# Edits to a minibinder against a C39 peptidase domain protein

The target was a cysteine peptidase family C39 domain-containing protein from Sediminibacterium sp.

Target sequence: MLTGVLFNSLHENQPLIVAALLRGLKVNVSMETINDTLQSHPDYPSFLSISDSLNNWKVENLVIQTSAEKLAEIPTPFITSFKQGVFVAVLEVLENEIIIVNQQGKKETIAKNVFLS

Starting binder: SDEDYAILYRLLMDQVFRVVEEAEEDEEEIEELKKELKEAAKEYVEARSQNPDPNDLWIAKPFKKKLGKGGKKEVIKEMIRILKIVLGLDV

Here is the predicted structure of the unmutated complex.
Amino acid sequence: MLTGVLFNSLHENQPLIVAALLRGLKVNVSMETINDTLQSHPDYPSFLSISDSLNNWKVENLVIQTSAEKLAEIPTPFITSFKQGVFVAVLEVLENEIIIVNQQGKKETIAKNVFLS
Amino acid sequence: SDEDYAILYRLLMDQVFRVVEEAEEDEEEIEELKKELKEAAKEYVEARSQNPDPNDLWIAKPFKKKLGKGGKKEVIKEMIRILKIVLGLDV
């Protein structure tokens, strides 16, 4: 698999992360549609498949790189990939904690310094 | 890798140009915002190509569409803000 924008993890469950993203935006797309749109993409799972799917649902988006320090300044929600292509949805960046949704669709609170290390 | 950067830069510029072309609001401010967005995107691509950092994180940042009015204008403003944050130009 390609790196970065085209890379996927062998165990990724991107539909749940994308669903969490859309819920944070109050965009109504059924889980069935999310699954079908993402999983039919030739580069699924990847940032490209996420961006193309969002475009199909008329959700404007950017896929970009940034430093860990600047990532904490990005308005939530967003999806990021860290440590070997693990995808998470970032829902909230607090002073010392970050609230994410993991690939199992479960909300977690992570110490900011641990997440950004 | 260099290949990933080339793909992402094309994806970024394609998204920016799409938003700019679809924003048909008839306001003077909108034309200046379109120009500013294109300039920020080009500056970002140039900066990343000149100083790539393998430790940088990829993000997919969506923008909430406002109902019924000026929605594209607000998306353009927010895209400019995001690009300036990652460039270190504005807070």

All structures and binding effects described here were predicted by computation, and none was measured.

Variant 1. Lys65 to Arg, in the binder's third helix, left predicted affinity level with the reference, meaning the best design so far, here the starting binder. The lysine had no stable partner, whereas the arginine formed a salt bridge with target Glu60, and binder Lys64 gained a hydrogen bond to the backbone of target Leu25. However, binder Gln15 lost its hydrogen bonds to target Asn61, and binder Leu12 left target Ile64. Gains and losses may have cancelled, and the edit was dropped.

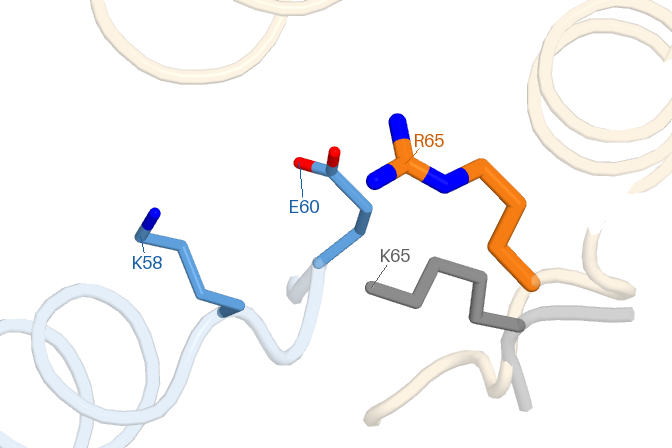
Lys65 to Arg, with the old side chain in gray, the new one in orange, and target Lys58 and Glu60 in blue. These views use one predicted model apiece and draw its polar contacts as dashes; the text follows the consensus of the predictions, so the two can differ.

Variant 2. Pro62 to Ala, at the end of the binder's strand, made predicted affinity far lower. The proline had nestled against target Leu21, Leu25 and Phe78. The variant could not be placed reliably on the target, leaving no new contacts to examine. Alanine may have been too small to cover this hydrophobic patch, while offering no polar side chain in compensation. Pro62 was retained.

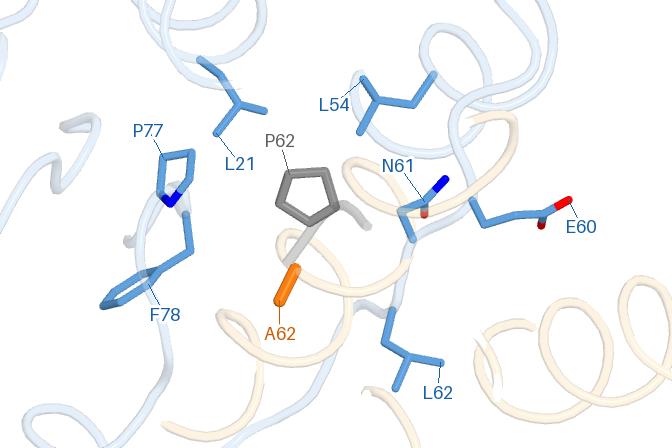
Pro62 to Ala, laid onto the reference pose, among target residues including Leu21, Pro77 and Phe78.

Variant 3. With Lys61 to Arg, in the strand, predicted affinity was essentially unchanged. Both residues paired with the backbone of target Leu62, hydrogen-bonded to the backbone of Pro75 and lay against Phe78. Arginine exchanged a bond to target Pro77 for one to Thr76 and added packing on Pro75, while binder Gln15 again lost target Asn61. The two long, basic side chains seemed to do much the same job, and lysine stayed.

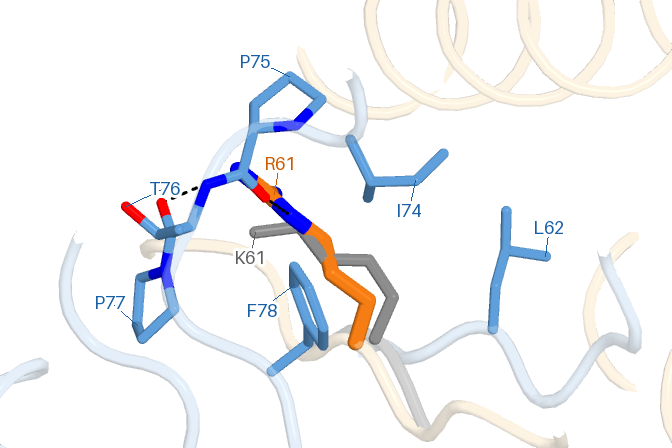
Lys61 to Arg beside target Leu62 and the stretch from Ile74 to Phe78.

Variant 4. Leu8 to Arg, in the first helix, made no appreciable difference to predicted affinity. Leucine had only grazed target Val63, and arginine found no lasting partner, which suggested that little was at stake here. Hydrogen bonds from binder Gln15 and Arg48 to the side chains of target Asn61 and Gln65 disappeared without evident cost. The reference stood.

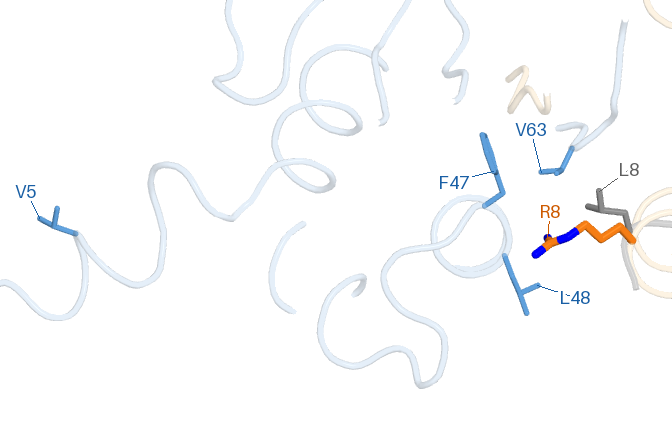
Leu8 to Arg with target Val5, Phe47, Leu48 and Val63.

Variant 5. Leu8 to Asp put the opposite charge at the same position, and predicted affinity held steady. A marginal contact with target Val63 gave way to an equally marginal one with Gln65. Tolerance of either charge suggested a solvent-exposed site at the rim of the interface. The edit was not kept.

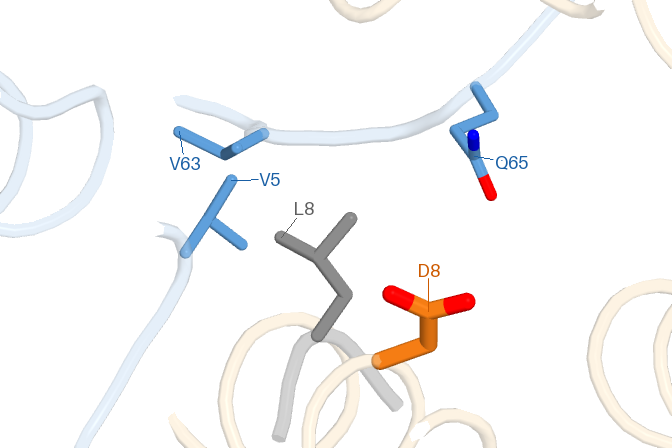
Leu8 to Asp with target Val5, Val63 and Gln65.

Variant 6. Tyr5 to His, Asp56 to Ser, Ile59 to Glu and Lys64 to Val together gave lower predicted affinity. Binder Ile59, in mid-strand, had paired with the backbone of target Ile64 and tucked its side chain among Ile64, Leu71, Ile74 and Phe78. Glutamate did neither, and the pose shifted. Binder Leu57 lost its pairing with target Thr66, His5 and Ser56 largely gave up target Gln65, and Val64, in the third helix, moved against target Phe47, Ile50 and Val63. The cost of burying a charge plausibly displaced the strand, although Glu59 was not tested alone. All four edits were discarded.

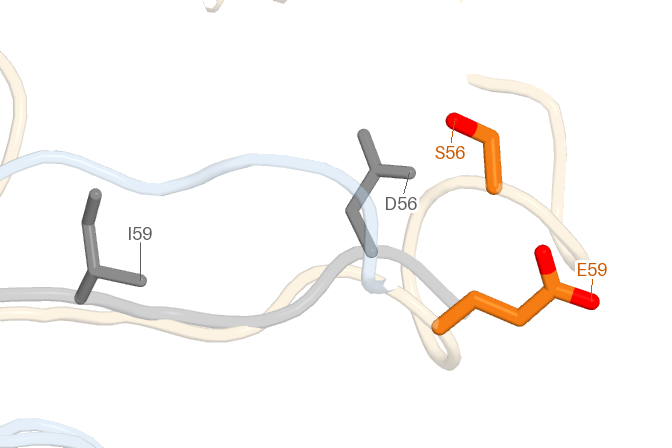
Ile59 to Glu and Asp56 to Ser, with the old binder laid onto the new pose and no target residue near enough to draw.

Variant 7. Asp4 to Tyr, Leu57 to Tyr, Trp58 to His and Ile82 to Glu were combined, and predicted affinity was far lower. No dependable model of the complex emerged. Binder Asp4 had been peripheral, but in the strand Leu57 had rested on target Ala68 and Leu71, and Trp58 had spanned target Phe47 and Val63 to Gln65. Ile82, in the fourth helix, had covered target Ile74 and Pro75. A smaller ring at 58, a bulkier residue at 57 or a charge at 82 could each have disrupted this largely nonpolar packing. None was carried forward.

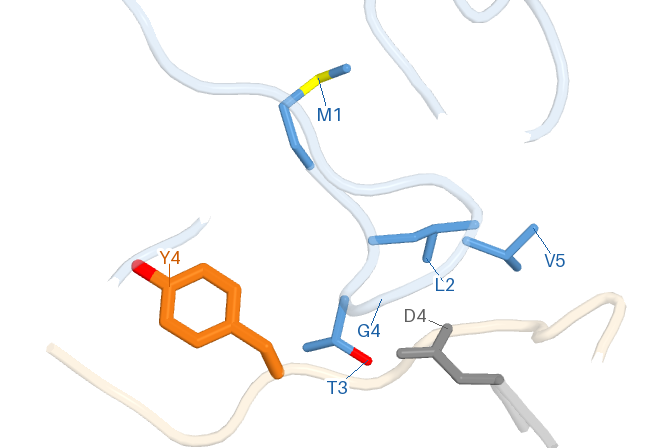
Asp4 to Tyr, laid onto the reference pose, near target Met1 to Val5.

Variant 8. Tyr5 to His alone, early in the first helix, left predicted affinity about where it was. Tyrosine had leaned on target Gln65 and hydrogen-bonded to it, while the shorter histidine hardly reached it. That contact appeared dispensable, pointing to the other edits as the source of the loss in variant 6. The reference kept Tyr5.

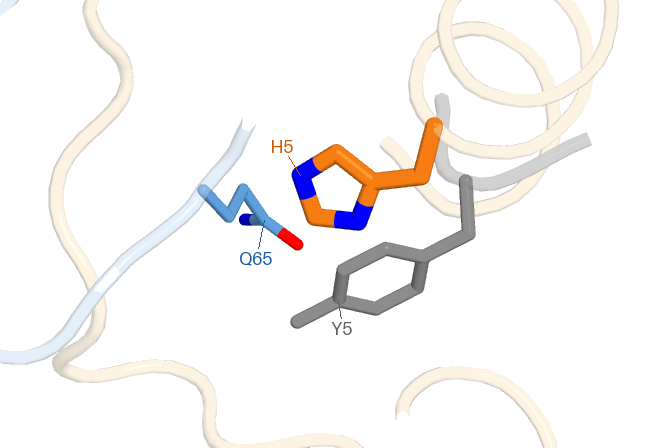
Tyr5 to His beside target Gln65.

Variant 9. The combination of Leu11 to Glu, Val16 to Ala, Glu22 to Arg and Ala60 to Lys lowered predicted affinity. In the first helix, Glu11 hydrogen-bonded to target Ser51 but lost the leucine's packing on target Leu48. Ala16 gave up only a faint contact, and Arg22 removed a like-charge approach to target Glu60. In the strand, Lys60 kept the backbone bond to target Ile79 and extended past Phe47 to Ser51, Leu54 and Asn61. Partly burying charges at 11 and 60 may have cost more than the added contacts returned, though their effects could not be separated. The set was rejected.

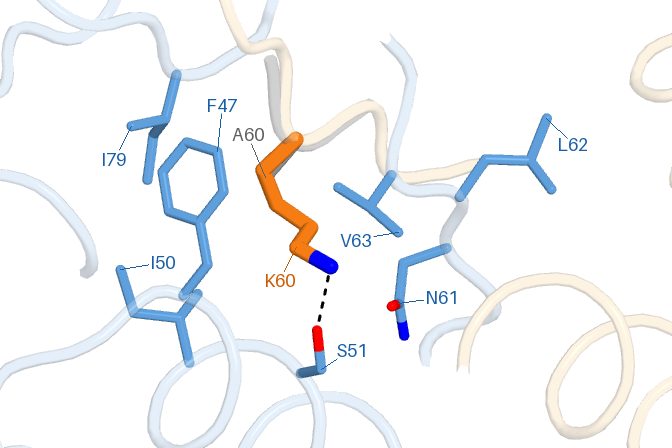
Ala60 to Lys among target residues including Phe47, Ser51, Asn61 and Ile79.

Variant 10. After Leu8 to Asn, predicted affinity was comparable to the reference. The new amide hydrogen-bonded to target Gln65, while binder Asp56 lost its contact with that residue and binder Leu12 left target Ile64. An exposed hydrogen bond competes with water and probably added little. Leucine remained.

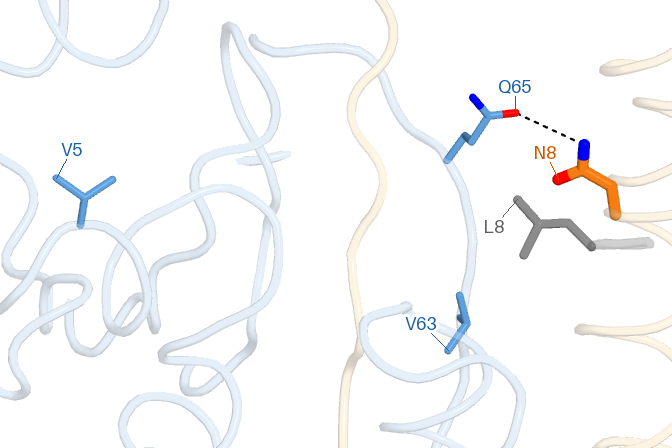
Leu8 to Asn with target Val5, Val63 and Gln65.

Variant 11. Ile7 to Arg, in the first helix, gave higher predicted affinity. Isoleucine had made no persistent contact, but arginine reached target Asp43 to form a salt bridge and lay against target Leu48. Binder Leu8 also settled onto Leu48, and binder Leu11 onto target Ser51. A long side chain with a charged tip appeared to suit this pairing of a hydrophobic residue with a nearby acid, outweighing the contacts lost between binder Arg48 and target Gln65 and between binder Ile59 and target Leu71. This variant became the reference.

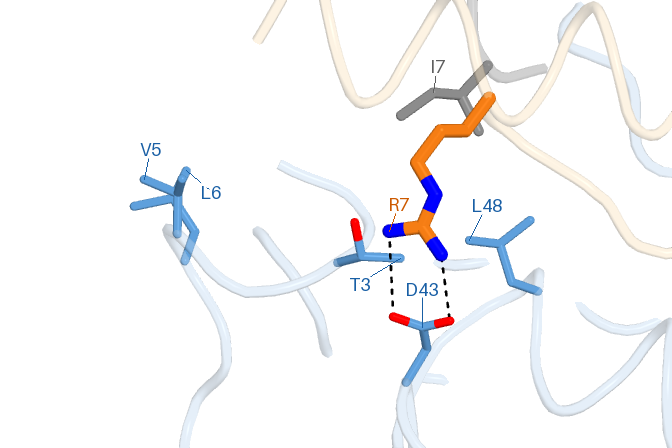
Ile7 to Arg with target Thr3, Val5, Leu6, Asp43 and Leu48.

Variant 12. Arg81 to Phe, Ile82 to Leu, Leu83 to Met and Ile85 to Ala, all in the fourth helix, produced no clear change in predicted affinity. Leu82 kept target Ile74, lost Pro75 and, along with Met83, settled on target Leu62 and Ile64. Phe81 and Ala85 merely brushed target Glu73, which Ile85 had contacted more fully. Hydrophobic contact seemed to have been redistributed with no net benefit, and the edits were set aside.

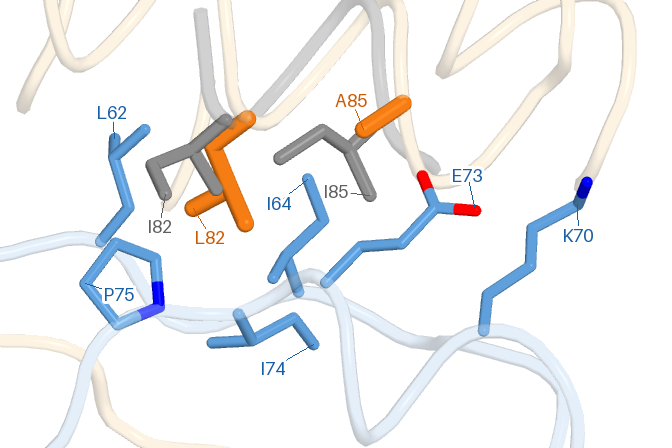
Ile82 to Leu and Ile85 to Ala with target Leu62, Ile64, Lys70, Glu73, Ile74 and Pro75.

Variant 13. Asp53 to Asn, in the loop before the strand, was neutral for predicted affinity. Both side chains only skimmed target Gln65, so the charge probably mattered little to the interface. The reference did not change.

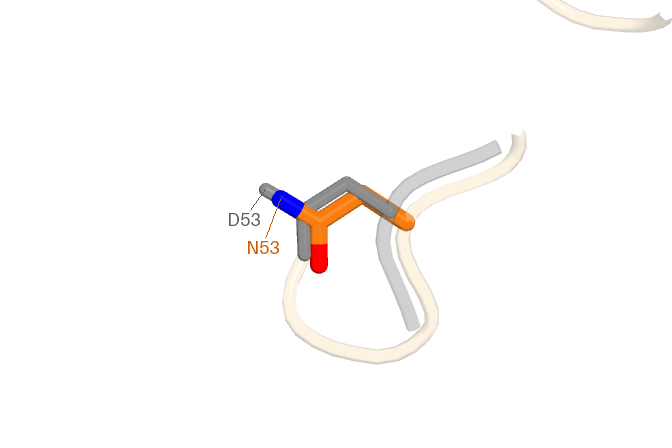
Asp53 to Asn, with no target residue close enough to be shown.

Variant 14. With Leu12 to Met, in the first helix, predicted affinity stayed much the same. Methionine kept the contact with target Leu62 but not Ile64, and binder Arg48 gained a hydrogen bond to the backbone of target Gln65. One hydrophobic side chain apparently served as well as the other, and Leu12 was kept.

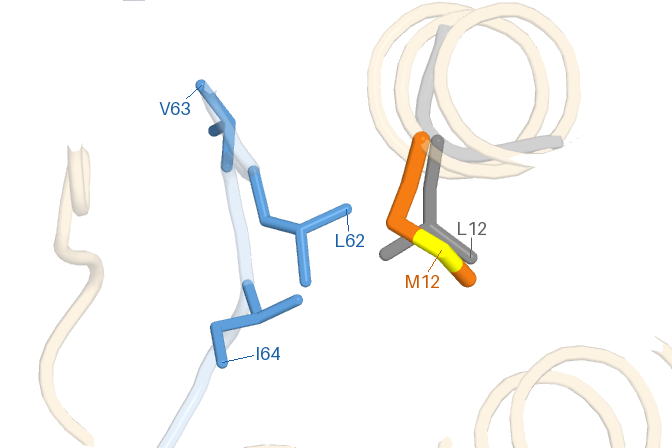
Leu12 to Met beside target Leu62, Val63 and Ile64.

Variant 15. Leu8 to Asp, Ile59 to Ala, Ala60 to Thr and Arg81 to Lys resulted in lower predicted affinity. Both strand positions kept their backbone bonds, but Ala59 lost the packing on target Ile64, Ile74 and Phe78, touching Leu71 and Thr80. Thr60 met target Ile50 and Asn61 in place of Phe47. Asp8 gave up the contact with target Leu48 gained in variant 11, and Lys81 was peripheral. An underfilled pocket at 59 was a plausible cause, consistent with variant 6 but again not isolated. The edits were dropped.

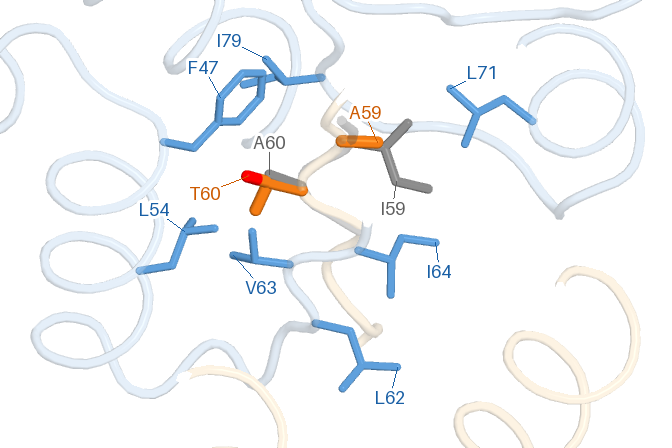
Ile59 to Ala and Ala60 to Thr among target residues including Phe47, Ile64, Leu71 and Ile79.

Variant 16. For Arg18 to Ile, in the first helix, predicted affinity was lower. Arginine had hydrogen-bonded to target Asn55, which an isoleucine side chain cannot do. Farther along the helix, binder Arg7 lost its salt bridge with target Asp43, and both Arg7 and Leu8 came off target Leu48. Arg18 may therefore have helped seat the whole helix. A new salt bridge from binder Lys65 to target Glu60 did not make up the difference, and Arg18 stayed.

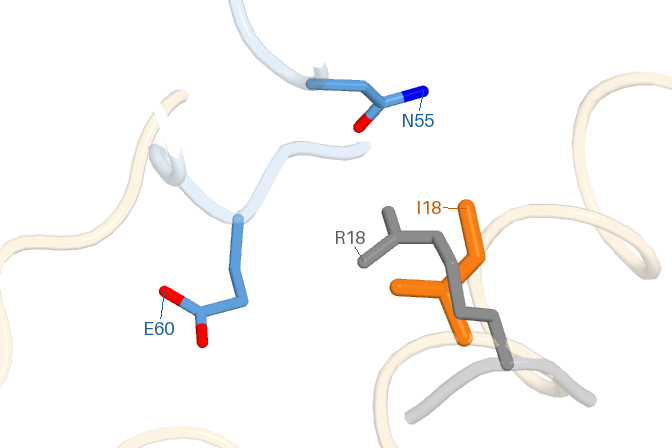
Arg18 to Ile with target Asn55 and Glu60.

Variant 17. Gln15 to Asn, Asp56 to Gln, Lys61 to Val and Pro62 to Asn together gave higher predicted affinity. In the first helix, Asn15 kept the hydrogen bonds to target Asn55 and Asn61 and added Ser51. Gln56, in the loop, spread from target Thr66 onto Gln65 and Ser67. Val61, a residue well suited to strands, kept the backbone pairing with target Leu62 and traded the lysine's hydrogen bonds and Phe78 contact for packing on target Leu62, Ile64, Ile74 and Pro75. Asn62 lay against target Leu25 and Val59 and bonded to the backbone of Pro77, as Lys61 had done before. The two neighbors may have complemented each other, which could explain why proline was replaceable here and not in variant 2, but no single edit could be credited. All four were kept.

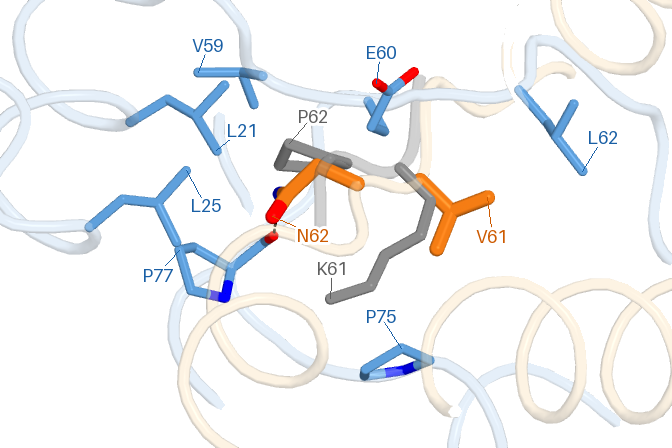
Lys61 to Val and Pro62 to Asn among target residues including Leu25, Val59, Leu62, Pro75 and Pro77.

Variant 17 was the best design overall, with a confidently modelled interface and higher predicted affinity than the start. It carried Ile7 to Arg, Gln15 to Asn, Asp56 to Gln, Lys61 to Val and Pro62 to Asn.

Final binder: SDEDYARLYRLLMDNVFRVVEEAEEDEEEIEELKKELKEAAKEYVEARSQNPDPNQLWIAVNFKKKLGKGGKKEVIKEMIRILKIVLGLDV

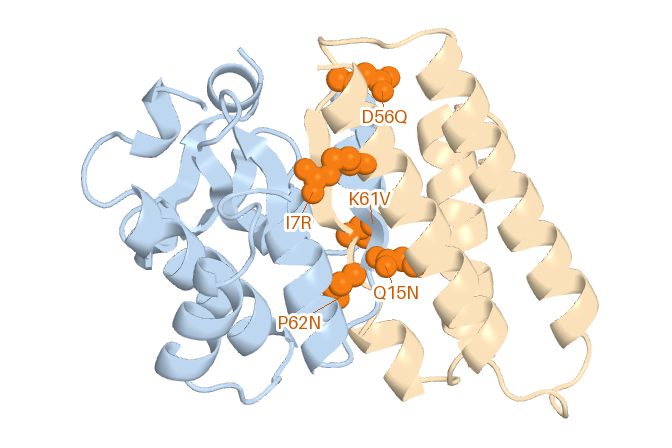
The final complex, with the target in pale blue, the binder in pale orange and the side chains that differ from the start as orange spheres.

The predictions favored a binder whose residues 57 to 63 paired backbone to backbone with target Glu60 to Thr66 on one side and Ile79 to Ser81 on the other. The preferred side chains there were mostly nonpolar: leucine at 57, a large aromatic at 58, a bulky aliphatic at 59 and a small residue at 60, with the unedited Phe63 closing the segment. Valine at 61 and asparagine at 62 did well within the last set of edits. On the first helix, the predictions favored arginine at 7 for target Asp43 and Leu48, and arginine at 18 for target Asn55, alongside leucine at 11 and an amide at 15. The fourth helix accepted different hydrophobic residues at 82 and 83.

Single edits at binder positions 5, 8, 12, 53 and 65 made little difference, even when they added a polar contact. The clearest edits to avoid were alanine at 62 and isoleucine at 18, each unfavorable alone. With less certainty, because they came in groups, the predictions also disfavored charges at 11, 59, 60 and 82, smaller residues at 58 and 59, and larger ones at 57 and 60.